Student: What surface of muconolactone Delta-isomerase does this nanobody cover?

Tutor: Mostly two helical stretches, with a few neighbouring loop residues. The patch mixes charged, polar and hydrophobic side chains.

Student: Here is the target: MPHEYLVNIHIQVPASLPPSELDELRRRERDTAQHLAATGHLVRLWRVPGEWANWGLWRAENETELEALLSTLPLRPFMRITVHPTGPHPSDPLATGQ

And here is the starting nanobody: QVQLQESGGGLVQPGGSLRLSCAASGSSVSDLSVGWYRQDPGKGRELVALITTDGGTPYAGSVKGRFTISRDNAKNTVYLEMSSLKPEDTAVYYCNAVLYTYGDRGRVFWGQGTQVTVSS

How should I read the positions and outcomes?

Tutor: Numbering runs sequentially along each chain, without an antibody scheme. All structures and outcomes are computed predictions, untested by experiment. Each variant is built on the working design, the best so far, and compared with it.

Student: What does V34->Y + D54->W do to the starting nanobody?

Tutor: It ranks worse. Binder V34 in CDR1 only grazes target H35, while D54 in CDR2 sits near the similarly charged target D31. Removing that repulsion sounds useful, but the variant has no reliable placement. Either large ring could be responsible.

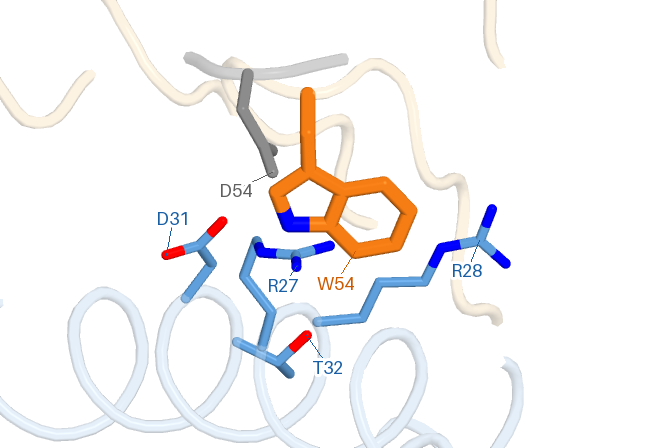
D54->W beside target R27, R28, D31 and T32, with the old side chain gray, the new one orange and target residues blue, as in all close-ups. Throughout, dashed lines are the polar contacts of just the one model drawn; some don't hold up in repeat predictions, and the text doesn't count them.

Student: How about L50->R + G55->Y in CDR2?

Tutor: The modelled interaction gets weaker. Binder L50 rests against target H35, and G55 brushes target R28. With arginine and tyrosine there, the binding position becomes uncertain, and this pair cannot tell us which substitution matters.

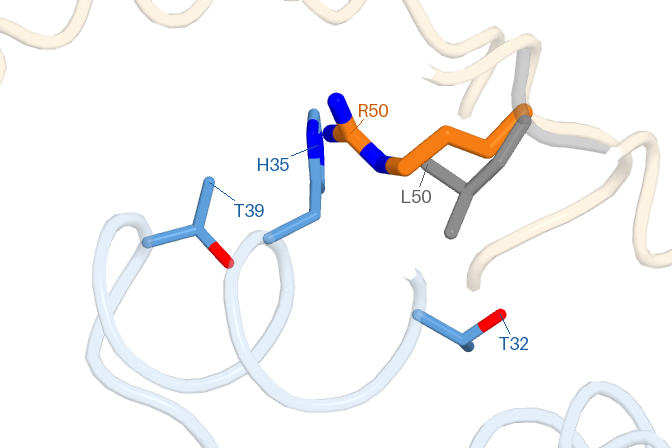
L50->R, overlaid on the earlier pose, with target T32, H35 and T39.

Student: And P58->E, also in CDR2?

Tutor: That ranks far better and becomes the working design. The proline lies against target T32 and T72. Glutamate instead contacts target R28 and P74, forming a salt bridge with R28. Binder Y100 also gains a hydrogen bond to the backbone of target Q34. Pairing an acid with the arginine is a plausible source of the gain.

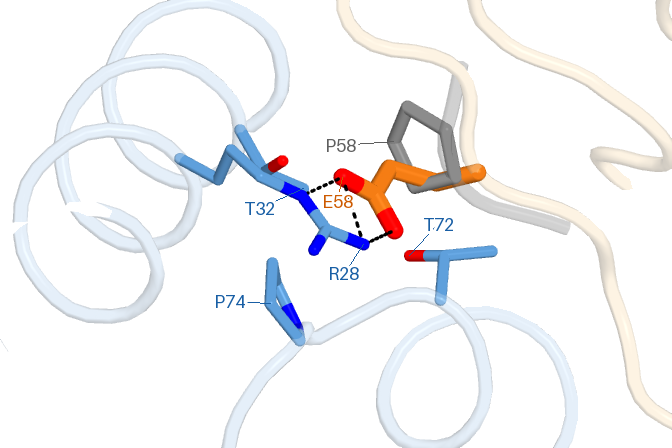
P58->E among target R28, T32, T72 and P74.

Student: What happens with N96->S + V98->P in CDR3?

Tutor: The predicted interaction is far weaker. In the working design, N96 hydrogen-bonds to target H35, and V98 nestles against H35 and A38. The variant finds no dependable pose. Serine may be too short, or proline may distort the backbone.

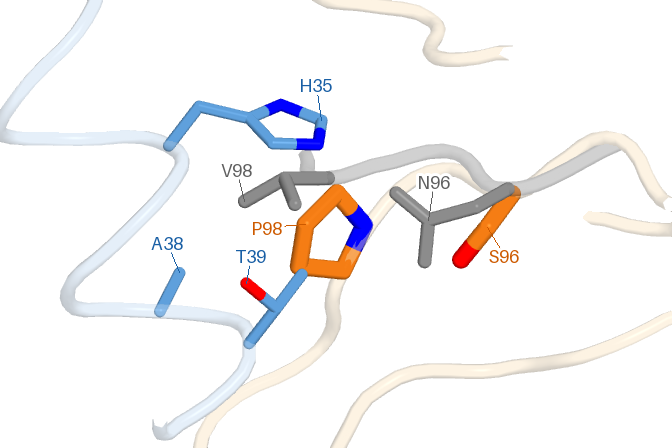
N96->S + V98->P, overlaid on the earlier pose, with target H35, A38 and T39.

Student: What about V98->D + V108->Y?

Tutor: This ranks far worse. Both CDR3 valines touch target A38, with V98 also meeting H35 and V108 meeting T39. Afterwards, the complex cannot be placed with confidence. A charge or a large ring could each disrupt that compact, nonpolar packing.

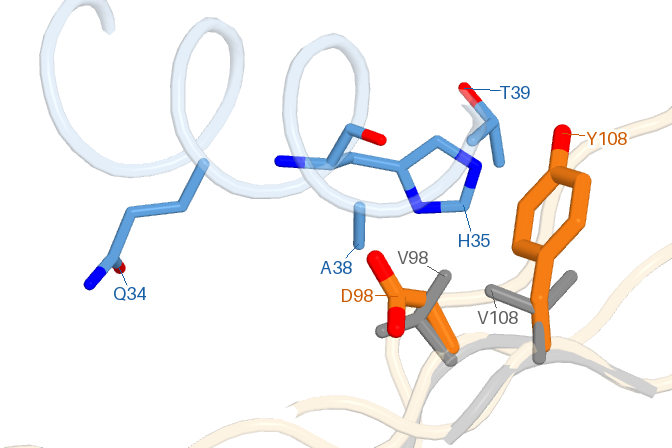
V98->D + V108->Y, overlaid on the earlier pose, with target Q34, H35, A38 and T39.

Student: What does L50->R do alone?

Tutor: It makes the modelled interaction far weaker. Leucine now lies against both target T32 and H35, whereas arginine leaves the docking unresolved. The site seems to suit a hydrophobic side chain over a long, charged one.

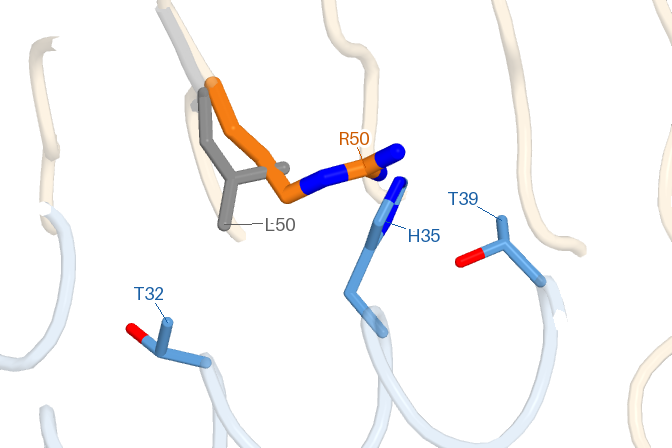
L50->R, overlaid on the earlier pose, beside target T32, H35 and T39.

Student: And S33->G in CDR1?

Tutor: Far worse in the ranking. Serine both touches target H35 and hydrogen-bonds to it, while glycine makes only glancing contact. That suggests the small hydroxyl side chain contributes a lot.

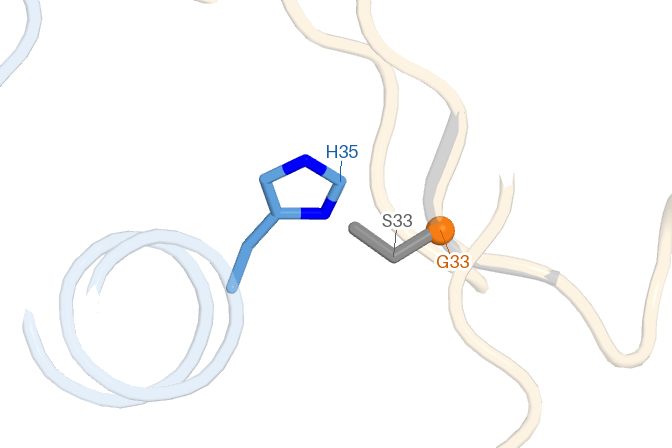
S33->G next to target H35.

Student: How does Y100->D in CDR3 fare?

Tutor: The predicted interaction weakens. Tyrosine leans on target Q34 and hydrogen-bonds to the backbone of Q34 and H35. Aspartate keeps no consistent contact, probably because it lacks the reach and broad surface of the ring.

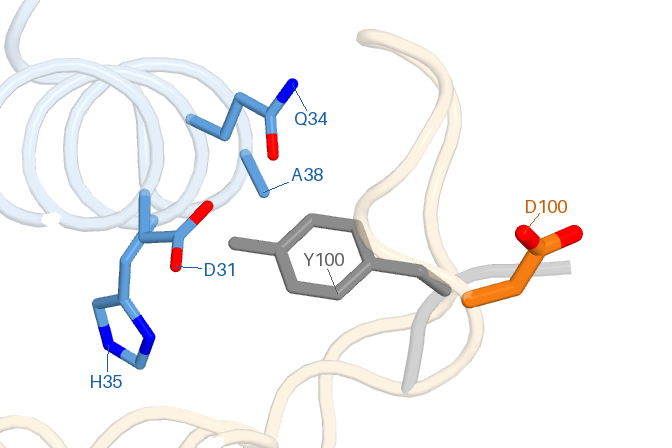
Y100->D with target D31, Q34, H35 and A38.

Student: What comes of T52->V + E58->Q in CDR2?

Tutor: It ranks far worse. Valine touches target D31 just as threonine does. Glutamine keeps contact with target P74 and picks up T72, but loses R28 and the salt bridge. The missing charge is the likelier cause, though the loss of threonine's hydroxyl may also count.

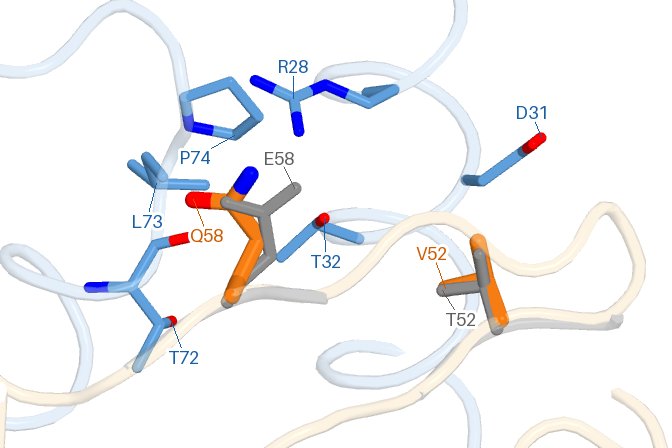
T52->V + E58->Q among target R28, D31, T32, T72, L73 and P74.

Student: And G35->D in the binder's CDR1?

Tutor: The modelled interaction becomes far weaker. The glycine only skims target H35, yet aspartate leaves no trustworthy pose. There may be too little room for a side chain here.

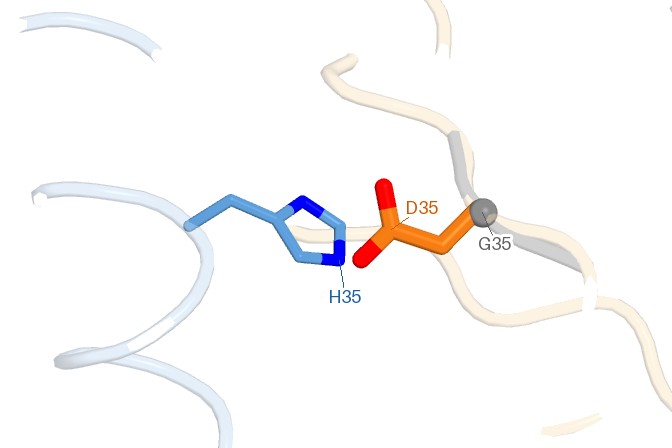
G35->D, overlaid on the earlier pose, beside target H35.

Student: What about L50->P?

Tutor: That ranks far worse. Leucine's fit against target T32 and H35 gives way to an uncertain placement. Proline has less reach and constrains the backbone. Taken with arginine, this points to a need for leucine's shape as well as its nonpolar character.

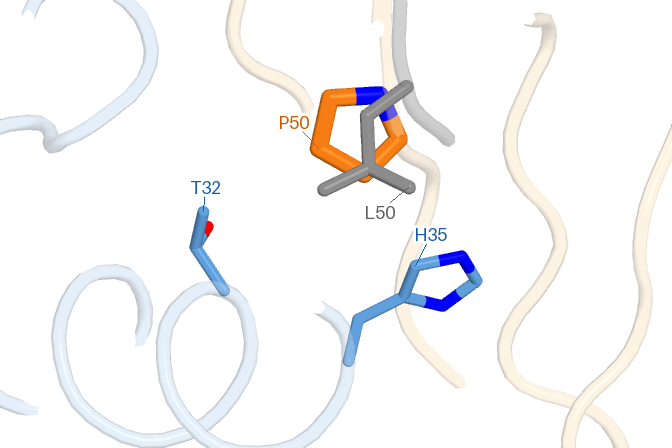
L50->P with target T32 and H35.

Student: How does E58->V compare?

Tutor: The predicted interaction is far weaker, with no settled binding position. Glutamate reaches target R28 and P74, but valine is short and cannot form the salt bridge.

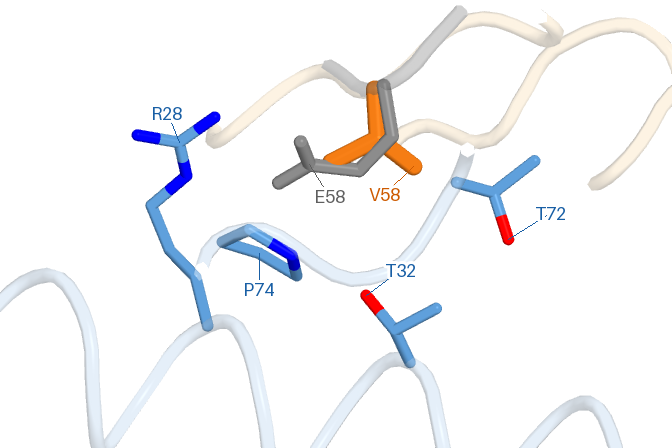
E58->V with target R28, T32, T72 and P74.

Student: And E58->H?

Tutor: It ranks far worse, also without a credible pose. Histidine is polar but offers target R28 no negative charge. Proline, glutamine, valine and histidine all lack that charge, and every design carrying one here trails its glutamate counterpart.

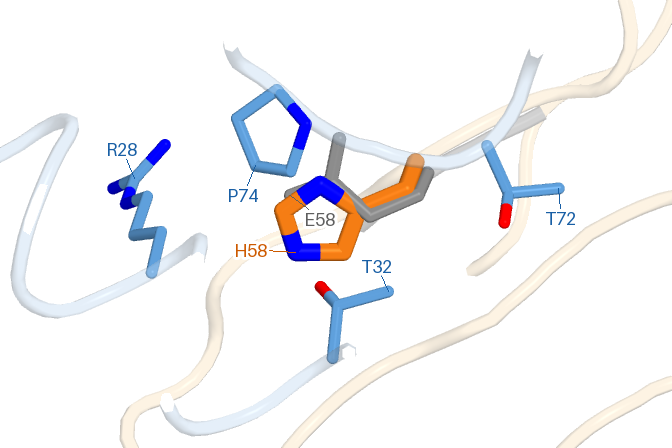
E58->H with target R28, T32, T72 and P74.

Student: What does G35->Y do?

Tutor: It leaves the modelled interaction far weaker. Where glycine sits lightly beside target H35, tyrosine yields no clear docking. Since an acid and an aromatic ring both fare badly, limited space is a reasonable inference, though the binder's fold may also need glycine.

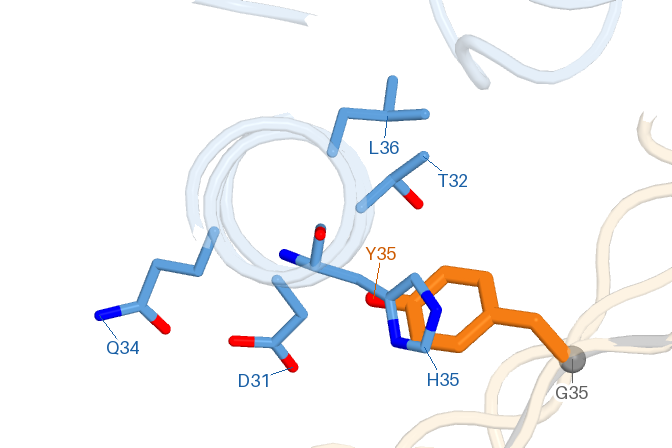
G35->Y, overlaid on the earlier pose, with target D31, T32, Q34, H35 and L36.

Student: And V98->K?

Tutor: Far worse again. Valine fits against target H35 and A38, while the lysine variant cannot be positioned reliably. This substitution isolates position 98, and suggests a long, charged side chain suits it poorly.

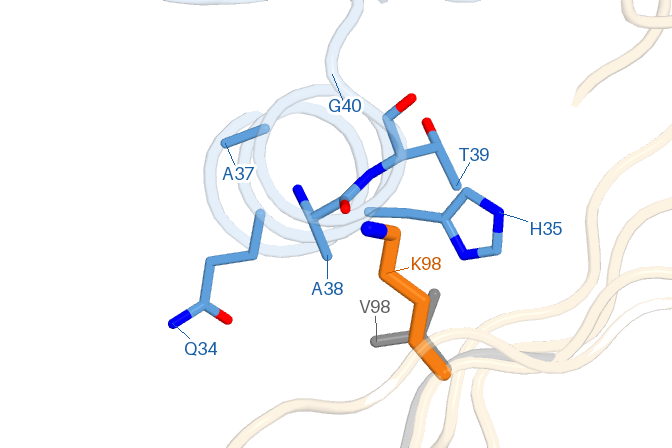
V98->K, overlaid on the earlier pose, with target Q34, H35, A37, A38, T39 and G40.

Student: What happens with S33->A?

Tutor: The predicted interaction gets far weaker, and the pose is left in doubt. Alanine is close to serine in size but cannot make its hydrogen bond to target H35. Glycine lacks the hydroxyl too, so that group probably matters.

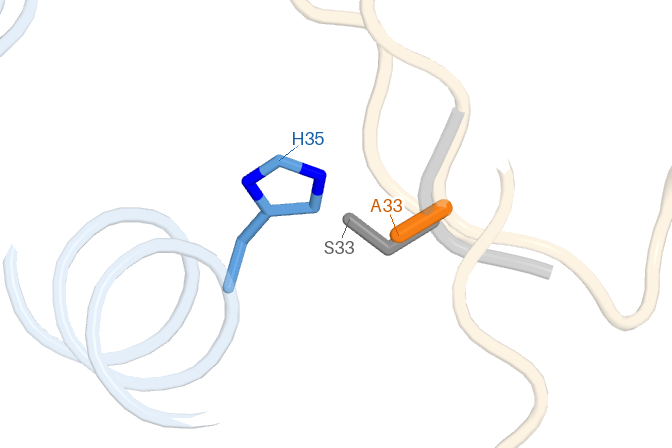
S33->A next to target H35.

Student: How about V34->M + G56->S?

Tutor: This ranks better and becomes the working design, keeping E58. Methionine grazes target H35 much as valine does. In CDR2, G56 has no lasting contact, whereas serine hydrogen-bonds to target R27 and lies against R28. Binder V108 loses its contact with target T39. Serine's new contacts could explain the gain, but neither substitution is tested alone.

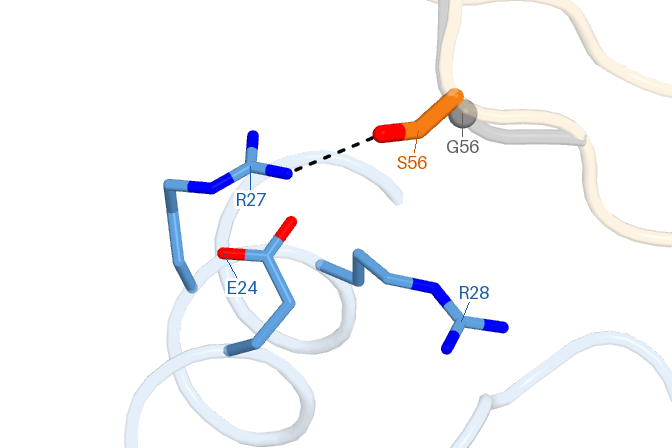
G56->S near target E24, R27 and R28.

Student: What about D54->Y + Y59->W in CDR2?

Tutor: The modelled interaction gets weaker. Although D54 is near the acidic target D31, in the working design it also forms a salt bridge with target R27. Tyrosine rests on D31 and gives up that bridge. At 59, either ring only brushes target S71 and T72. Binder E58 also stops packing against target R28. The losses at the arginines may outweigh any relief from repulsion, but the substitutions cannot be separated.

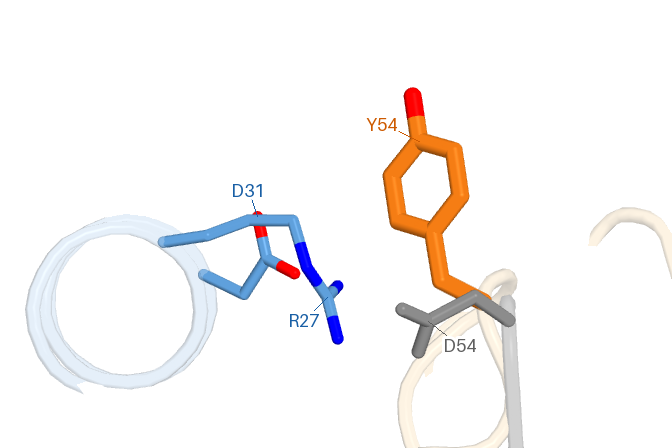
D54->Y with target R27 and D31.

Student: And S56->N + V98->Y?

Tutor: It ranks far worse. Serine engages target R27 and R28, and valine meets H35 and A38, but the variant has no convincing placement. Asparagine may fit the arginines poorly, or tyrosine may crowd the helix.

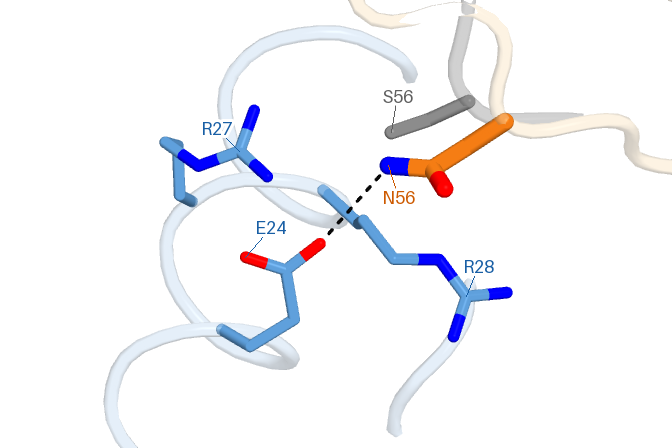
S56->N near target E24, R27 and R28.

Student: Which design comes out best overall?

Tutor: The one carrying V34->M + G56->S + P58->E. It ranks far better than the start, and its predicted interface is moderately confident.

Its sequence is: QVQLQESGGGLVQPGGSLRLSCAASGSSVSDLSMGWYRQDPGKGRELVALITTDGSTEYAGSVKGRFTISRDNAKNTVYLEMSSLKPEDTAVYYCNAVLYTYGDRGRVFWGQGTQVTVSS

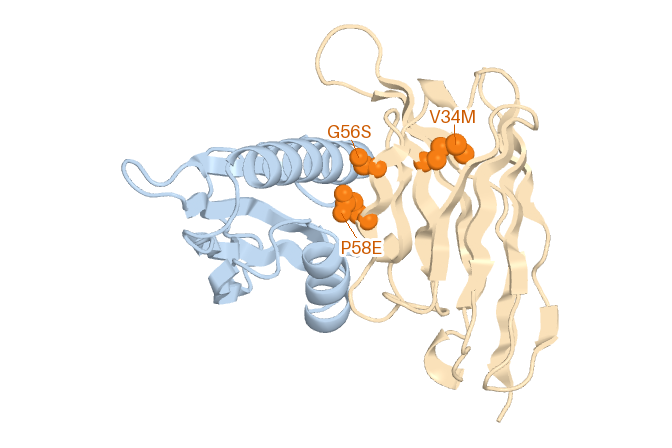
The final complex, with the target pale blue, the binder pale orange and side chains that differ from the start as orange spheres.

Student: So what does this target want from a binder?

Tutor: The predictions favor acidic and small polar side chains facing target R27 and R28. The clearest case is binder E58, paired with R28. D54 and S56 engage R27, though their evidence comes from paired substitutions.

Around target H35, they favor a close fit: a hydroxyl at binder 33, glycine at 35, leucine at 50 and a compact nonpolar residue such as valine at 98. N96 adds a hydrogen bond, and Y100 reaches target Q34 and the helix backbone. Binder framework residues Y37, E46, L47 and G61 extend the interface over target L36, T39, H41, A68, S71 and T72, but no variant tests them.

The predictions argue against removing the charge at 58 or the hydroxyl at 33, trading Y100 for a short acid, or putting charge, extra bulk or proline into the tight region around target H35.